# Substitutions in an antibody Fv modeled against ArsD

The target was the arsenical resistance operon trans-acting repressor ArsD from Trichococcus.

Target sequence: MDIEYYVFDKTNAQSEKVEVAIEIMRSLSMYKDLFKDSNNYFLYSLKHSQKEFKENKDVWNLIETHGMDILPVVCIDKKIYKTKDVLSVEEMGALTNSAISYQIDDTSS

Starting Fv, numbered sequentially along each chain: VH: QVQLQESGPGLVKPSQTLSLTCSFSGFSLSIRGMAVGWIRQPSGKGLEWLAHILWNDSKTYNPSLKSRLTISKDTSKNQVSLKITSVTAADTAVYFCAHFPRVMGAFVYWGQGTLVTVSS VL: DIQMTQSTSSLSASVGDRVTITCRASQSINKYLNWYQQKPGKAVKLLIYYSNRLISGVPSRFSGSGSGTDYTLTISSLQQEDFATYFCQQGSRSRITFGQGTKLEIK

Co-folded model of the target and the binder:
């Protein structure tokens, strides 16, 4: 399964949800061989991935017609899956059959 | 490939401060979600977690040892340091550092360990 | 903090035996339970994470199970190279705790 995120660079405020989703995707990609994970993970930003944005005609058309507010966009197997949102921890785990130990409750001080 | 290596003094006298350094490669603490932890093992005994430090400088300590522990990082050098003050013979152990990505909640790669002996 | 208990500190077995090592948490840890192998003079290795997920390169004779507070590591047919100490560790909380370890010895 190919999972692609099309995201803003630093110029727009990103929610904590988006930052967590990017962290999880990068971590799954970094450790995919360790986990025996057959999925492929791609993170594209406008500043660093202009070619990839333009080559995905469905994503590029959404940007041209709806503006940058359509981001983030999630594609699964080259098909748009979500707009203006990312995968939750639960969605990512279910789609990729990954065990994700992400805890938000930080009690250290 | 991720690799970690501990370095330490080998021998420390009681009441002194033990200083340890973990040097690593294959990841950077500039990357969101990356962390390094310290674990020790006295001879013939179990593993005891001491502390870990995240990419954003968030730190968590073993509460039974917190008053004596200081963890810090130098991201540009790919190093994490641990200090243990006021050491006694009970601090004699093999000290390990390990890669602890937040999303796993596990120590996925370990150093070989370094023995520290506290002796007069 | 969550206490992790491995009730058996030492276990004797023969090559070919089925071996089960148990680990109990003082509170539910929702499968955030990891297993490690340590051989004398060797670095510690992660074997299993999230109760039952094998790390790449770990032989298929190793398996994990459990939920809530009760977890097990099973070796279906013990091999000479499996002679080691096995530790469980909870990753459910930011403050990490390990079980005391179970040393697996050859008869």

All structures and binding changes described here were computed predictions rather than measurements.

Round 1. Under the substitution of heavy His99 to Phe, predicted affinity moved downward from that of the starting design. In CDR-H3, His99 had both rested against target Tyr31 and hydrogen-bonded to it. Phe kept the ring contact but had no polar atom for the bond, which probably accounted for the decline.

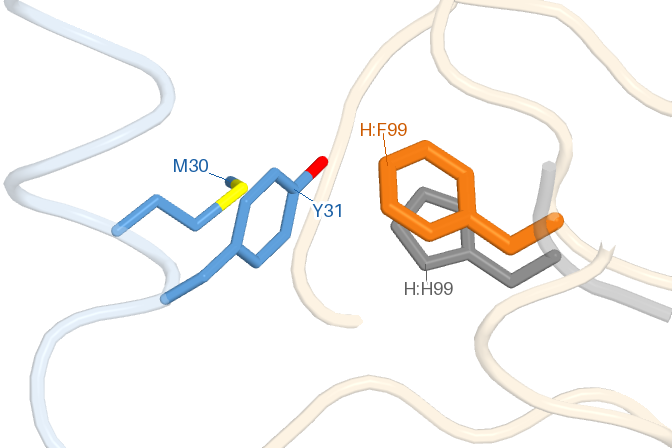
Heavy His99 to Phe beside target Met30 and Tyr31, with the old side chain gray, the new one orange and target residues blue. Only one of the repeated predictions is pictured each time, with dashes for its possible hydrogen bonds; the text goes by what most predictions agree on, which may be fewer bonds.

Round 2. Predicted binding, given heavy Val103 to Glu, dropped sharply. This CDR-H3 valine had nestled against target Ile24 and Ser27, its backbone hydrogen-bonded to that of target Ser101. The variant could not be placed reliably, so its contacts were unknown. A plausible cause was the cost of burying a negative charge at a partly nonpolar site near target Glu23.

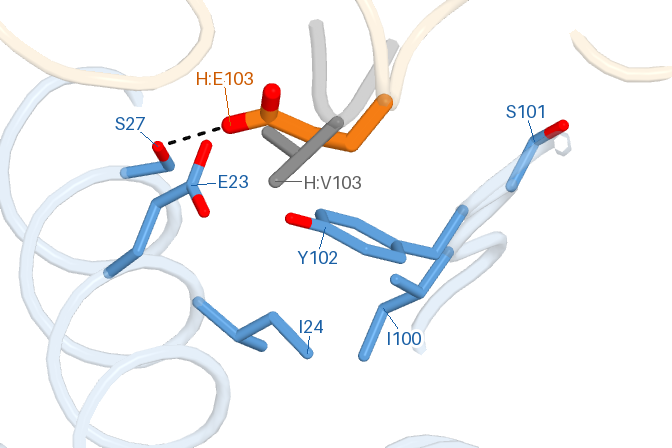
Heavy Val103 to Glu, with target Glu23, Ile24, Ser27 and Ser101.

Round 3. Modeling suggested that, upon heavy Arg102 to Lys, heavy Val103 to Thr and light Arg53 to Tyr, the binder lost affinity. Heavy Arg102 in CDR-H3 had formed a salt bridge with target Glu23 and a hydrogen bond to target Tyr102, whereas Lys only grazed Tyr102 and Ile104. Heavy Thr103 hydrogen-bonded to target Ser27 but lacked the backbone bond to Ser101. In CDR-L2, light Tyr53 still met target Ala99 but gave up the bond to the Asn97 backbone. Any of these losses could have contributed.

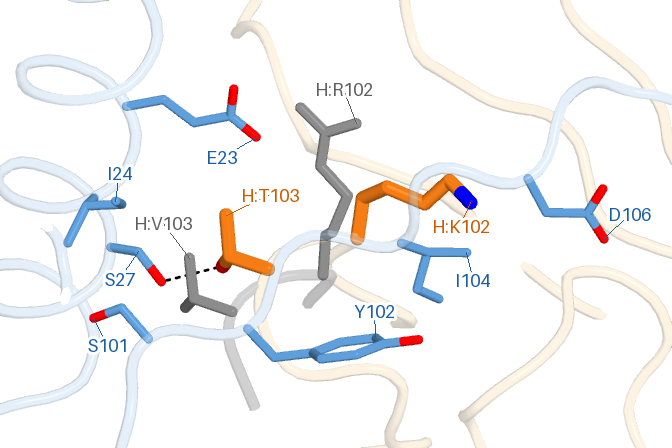
Heavy Val103 to Thr and Arg102 to Lys, with target Glu23, Ser27, Ser101 and Tyr102.

Round 4. Under heavy Arg32 to Ile and light Arg93 to Thr, computed affinity moved upward, and both substitutions entered the running best. In CDR-H1, heavy Arg32 had been salt-bridged to target Glu16 and Glu23; Ile instead lay against Ile22 and Glu23. Light Thr93 in CDR-L3 brushed target Gln103, where Arg had made no lasting contact. Heavy Trp55 and Val103 also gained contact with target Glu23, and heavy Met104 with target Ser27. Closer packing along this helix may have outweighed the salt bridges, although neither substitution was tested alone.

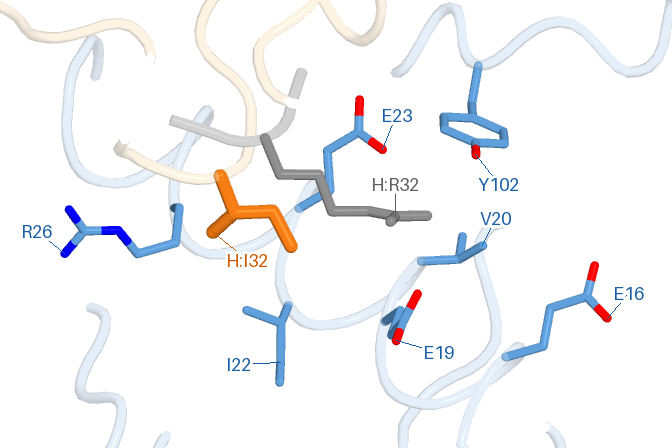
Heavy Arg32 to Ile, with target Glu16, Glu19, Ile22 and Glu23.

Round 5. Modeled binding, given heavy Ile31 to Glu, light Ile55 to Val and light Ser94 to Thr, stayed about level, and the running best was unchanged. Heavy position 31 in CDR-H1 remained peripheral, skimming target Met30 instead of Arg26. Light Val55 in CDR-L2 kept target Leu34 but no longer reached Phe35, while light Thr94 in CDR-L3 sat more firmly against target Gln103 and Asp105. Small gains and losses may have canceled.

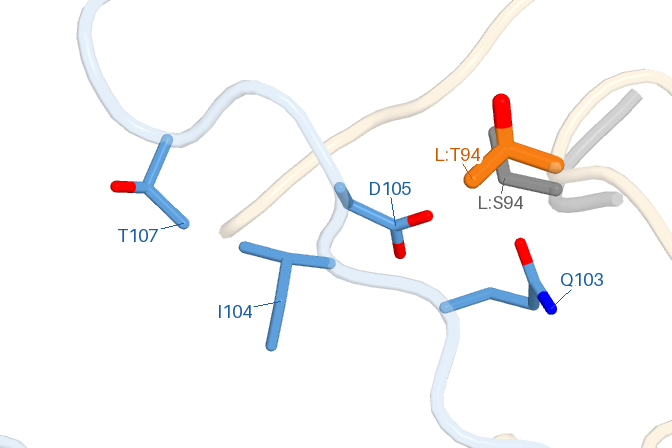
Light Ser94 to Thr, with target Gln103 and Asp105.

Round 6. Modeling suggested that, upon light Tyr49 to Met and light Ser92 to Leu, the binder lost affinity. Light Tyr49, a framework residue, had contacted target Phe35 and Ala99 and hydrogen-bonded to the Phe35 backbone. Met retained only the packing against Phe35. Light Leu92 in CDR-L3 stayed as marginal to target Ser101 and Gln103 as Ser had been, making the missing tyrosine the likelier cause.

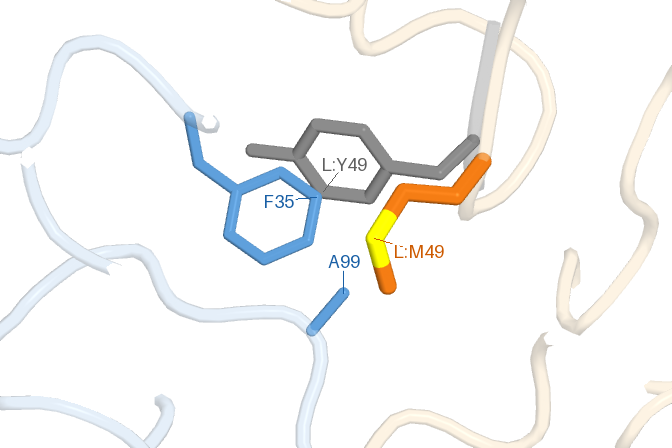
Light Tyr49 to Met, with target Phe35 and Ala99.

Round 7. Under heavy Arg102 to Asn, heavy Met104 to Ile and light Arg53 to Ile, predicted affinity moved steeply downward. The short, neutral heavy Asn102 lost the salt bridge to target Glu23 and the hydrogen bond to Tyr102. Heavy Met104 in CDR-H3 had spanned target Ser27, Leu28, Tyr31 and Phe35, but Ile reached only the aromatic residues. Light Ile53 could not reproduce the hydrogen bonding to target Asn97. The large decline probably combined several of these losses.

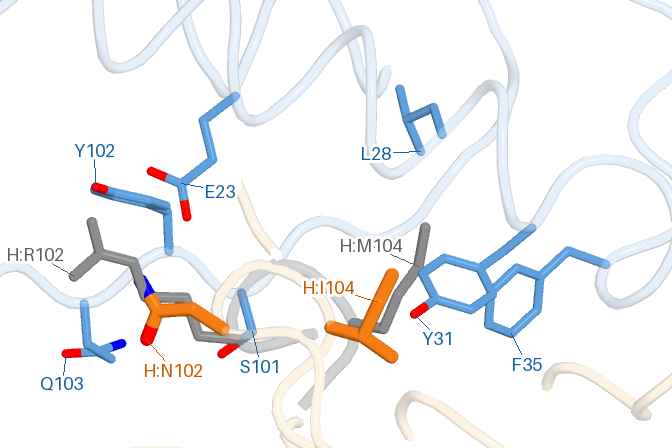
Heavy Met104 to Ile and Arg102 to Asn, with target Glu23, Leu28, Tyr31, Phe35 and Tyr102.

Round 8. Expected binding, given light Tyr32 to Arg and light Arg95 to Thr, dropped. In CDR-L1, light Tyr32 had covered target Ile100 and Ser101 and hydrogen-bonded to the Ile100 backbone; Arg kept only the Ser101 contact. Hydrogen bonds from light Tyr49 and Gly91 to the target also disappeared. Light position 95 in CDR-L3 made no consistent contact in either form, which pointed toward the lost tyrosine without isolating it.

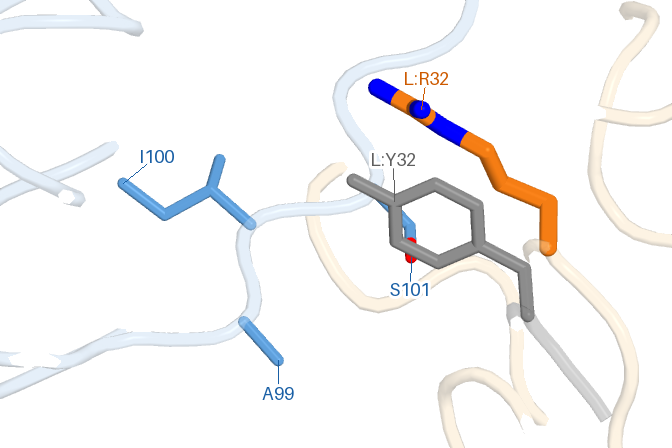
Light Tyr32 to Arg, with target Ala99, Ile100 and Ser101.

Round 9. Modeling suggested that, upon heavy Trp55 to Asn and light Ile55 to Asp, the binder lost a great deal of affinity. Heavy Trp55 in CDR-H2 had leaned on target Glu23, and light Ile55 on target Leu34 and Phe35. No dependable arrangement of the new complex emerged. Removing a large ring and placing a carboxylate beside a hydrophobic patch were both possible causes.

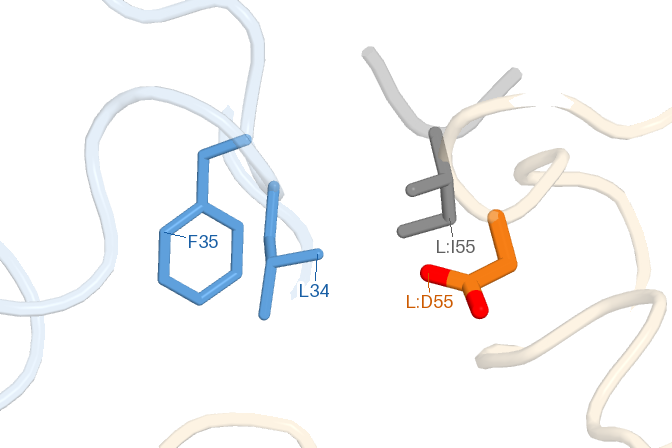
Light Ile55 to Asp, with target Leu34 and Phe35.

Round 10. Under heavy Phe100 to Tyr, heavy Ala106 to Thr and light Ser92 to Tyr, modeled affinity moved upward, and all three were carried forward. Neither CDR-H3 position had steadily engaged the target before. Heavy Tyr100 now grazed target Gln103, and heavy Thr106 met target Phe35. Light Tyr92 replaced a glancing contact with a hydrogen bond from its backbone to target Gln103, and heavy Arg102 gained a salt bridge to target Asp105. Better engagement of this target loop may have offset packing lost elsewhere, but no single substitution could be credited.

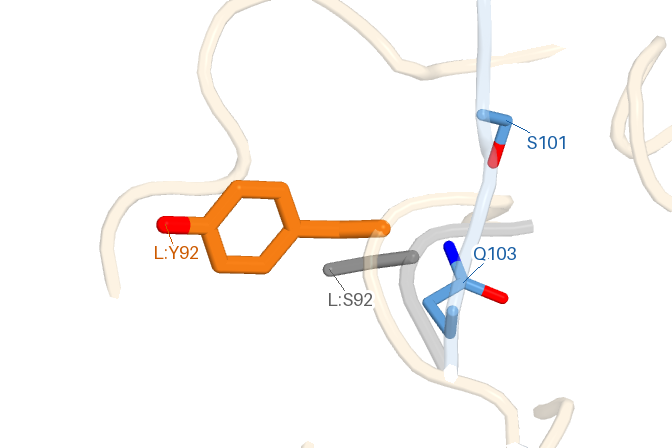
Light Ser92 to Tyr, with target Ser101 and Gln103.

Round 11. Predicted binding, given heavy Pro101 to Leu, rose, and the variant became the running best. The CDR-H3 proline had contacted only target Tyr31, whereas Leu reached Ser27, Tyr31 and Phe35. Its neighbors adjusted: heavy Val103 gained target Ile100, heavy Val108 regained target Leu34, heavy Met104 exchanged target Leu28 for Ala99, and heavy Thr106 left target Phe35. The larger nonpolar side chain apparently filled the helical face better, perhaps helped by a freer backbone.

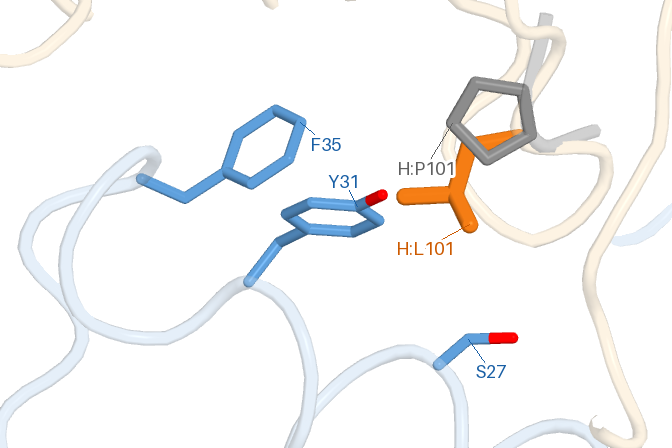
Heavy Pro101 to Leu, with target Ser27, Tyr31 and Phe35.

Round 12. Modeling suggested that, upon light Tyr49 to Val and light Tyr50 to Met, the binder lost affinity. Light Val49 still touched target Phe35 but could not hydrogen-bond to its backbone, echoing round 6. Light Tyr50 in CDR-L2 had rested on target Ala99, whereas Met merely skimmed Ser101. The loss of either tyrosine may have mattered.

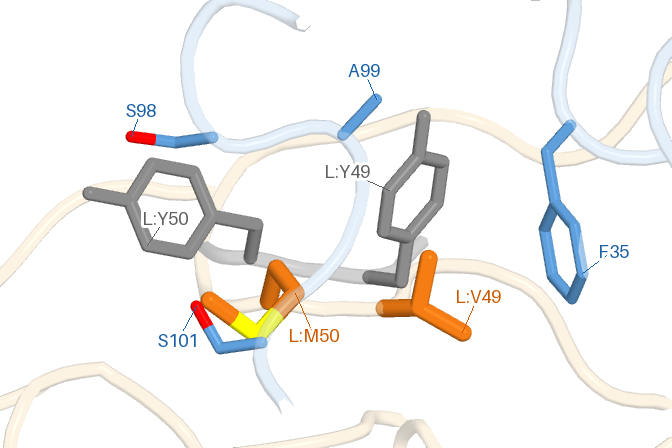
Light Tyr49 to Val and Tyr50 to Met, with target Phe35, Ala99 and Ser101.

Round 13. Under heavy Leu54 to Met, computed affinity did not move appreciably, and the substitution was not kept. This CDR-H2 position traded a faint contact with target Asp105 for one with Glu23. Light Ser94 gained a hydrogen bond to target Asp105, while light Arg95 lost a salt bridge to target Asp106 that the running best had acquired. Heavy position 54 seemed too peripheral for a conservative change to matter.

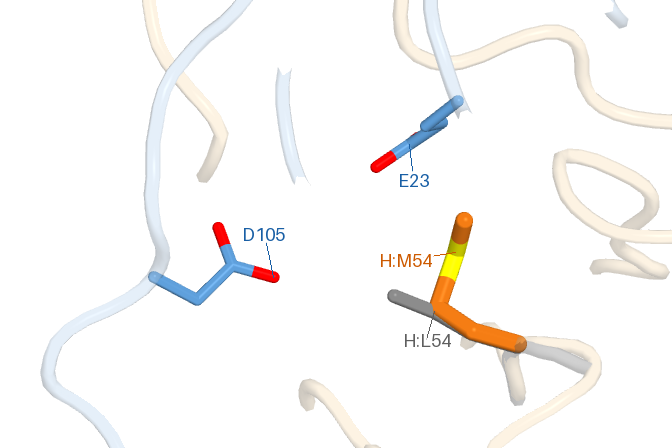
Heavy Leu54 to Met, with target Glu23 and Asp105.

Round 14. Modeled binding, given heavy His99 to Trp and light Ser94 to Asn, dropped. Light Asn94 added a hydrogen bond to the existing contact with target Asp105. Heavy Trp99, however, lay against target Tyr31 without bonding to it, and heavy Ile32, Thr60 and Leu101 each lost some packing. The parallel with round 1 implicated the removal of histidine.

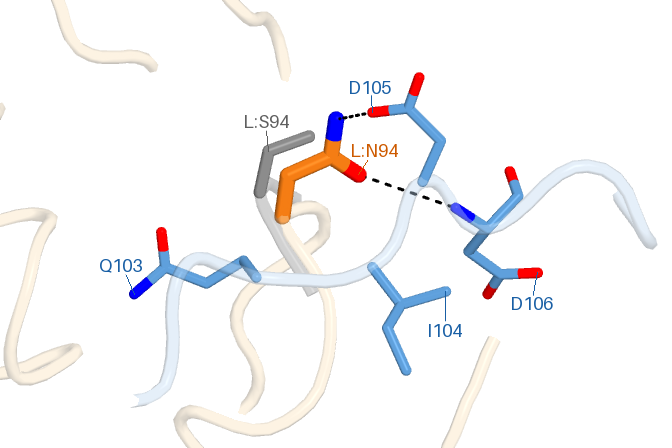
Light Ser94 to Asn, with target Gln103, Asp105 and Asp106.

Round 15. Modeling suggested that, upon heavy Arg102 to Gln, light Tyr49 to Gly and light Ser94 to Asp, the binder lost affinity by a wide margin. Heavy Gln102 formed neither the salt bridge to target Glu23 nor the hydrogen bond to Tyr102, and light Gly49 no longer reached target Phe35. Light Asp94 contacted target Gln103 instead of Asp105, and the salt bridge from light Arg95 to target Asp106 disappeared. Repulsion from this acidic stretch may have compounded the other losses.

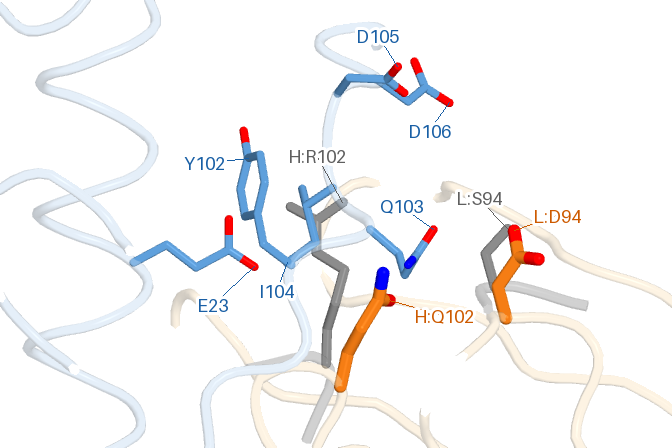
Heavy Arg102 to Gln and light Ser94 to Asp, with target Glu23, Tyr102, Gln103, Asp105 and Asp106.

The best design overall came from round 11 and was predicted to bind far better than the start, with a confidently modeled interface. It carried heavy Arg32 to Ile, Phe100 to Tyr, Pro101 to Leu and Ala106 to Thr, together with light Ser92 to Tyr and Arg93 to Thr.

Final Fv: VH: QVQLQESGPGLVKPSQTLSLTCSFSGFSLSIIGMAVGWIRQPSGKGLEWLAHILWNDSKTYNPSLKSRLTISKDTSKNQVSLKITSVTAADTAVYFCAHYLRVMGTFVYWGQGTLVTVSS VL: DIQMTQSTSSLSASVGDRVTITCRASQSINKYLNWYQQKPGKAVKLLIYYSNRLISGVPSRFSGSGSGTDYTLTISSLQQEDFATYFCQQGYTSRITFGQGTKLEIK

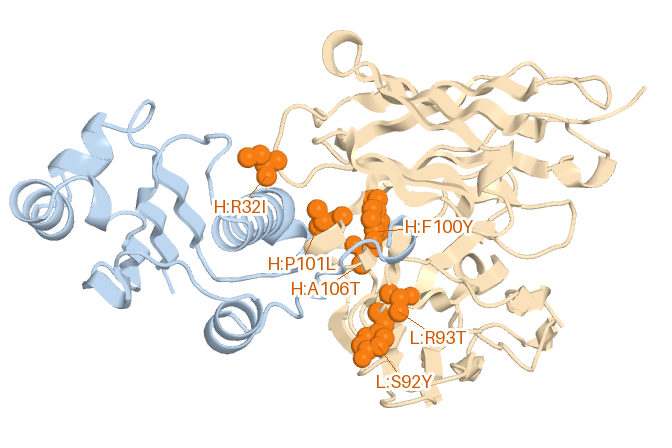
The whole final complex, with the target pale blue, the binder pale orange and side chains that differ from the start as orange spheres.

Along the target's helical surface from Ile22 to Phe35, the predictions favored nonpolar side chains: heavy Ile32, Leu101, Val103 and Met104, and Ile or Val at light position 55. Heavy Leu101 was the only gain isolated by a single substitution. The favored designs also kept specific polar partners, namely heavy His99 for target Tyr31, heavy Arg102 for target Glu23 and Tyr102, and light Arg53 for target Asn97. Light Tyr32 and Tyr49 combined ring packing with hydrogen bonds to the target backbone.

The predictions disfavored replacing these polar partners with residues that lost their bonds, even when ring character or charge was preserved. They also argued against acidic residues at heavy position 103 and, less certainly because other substitutions came with them, at light positions 55 and 94.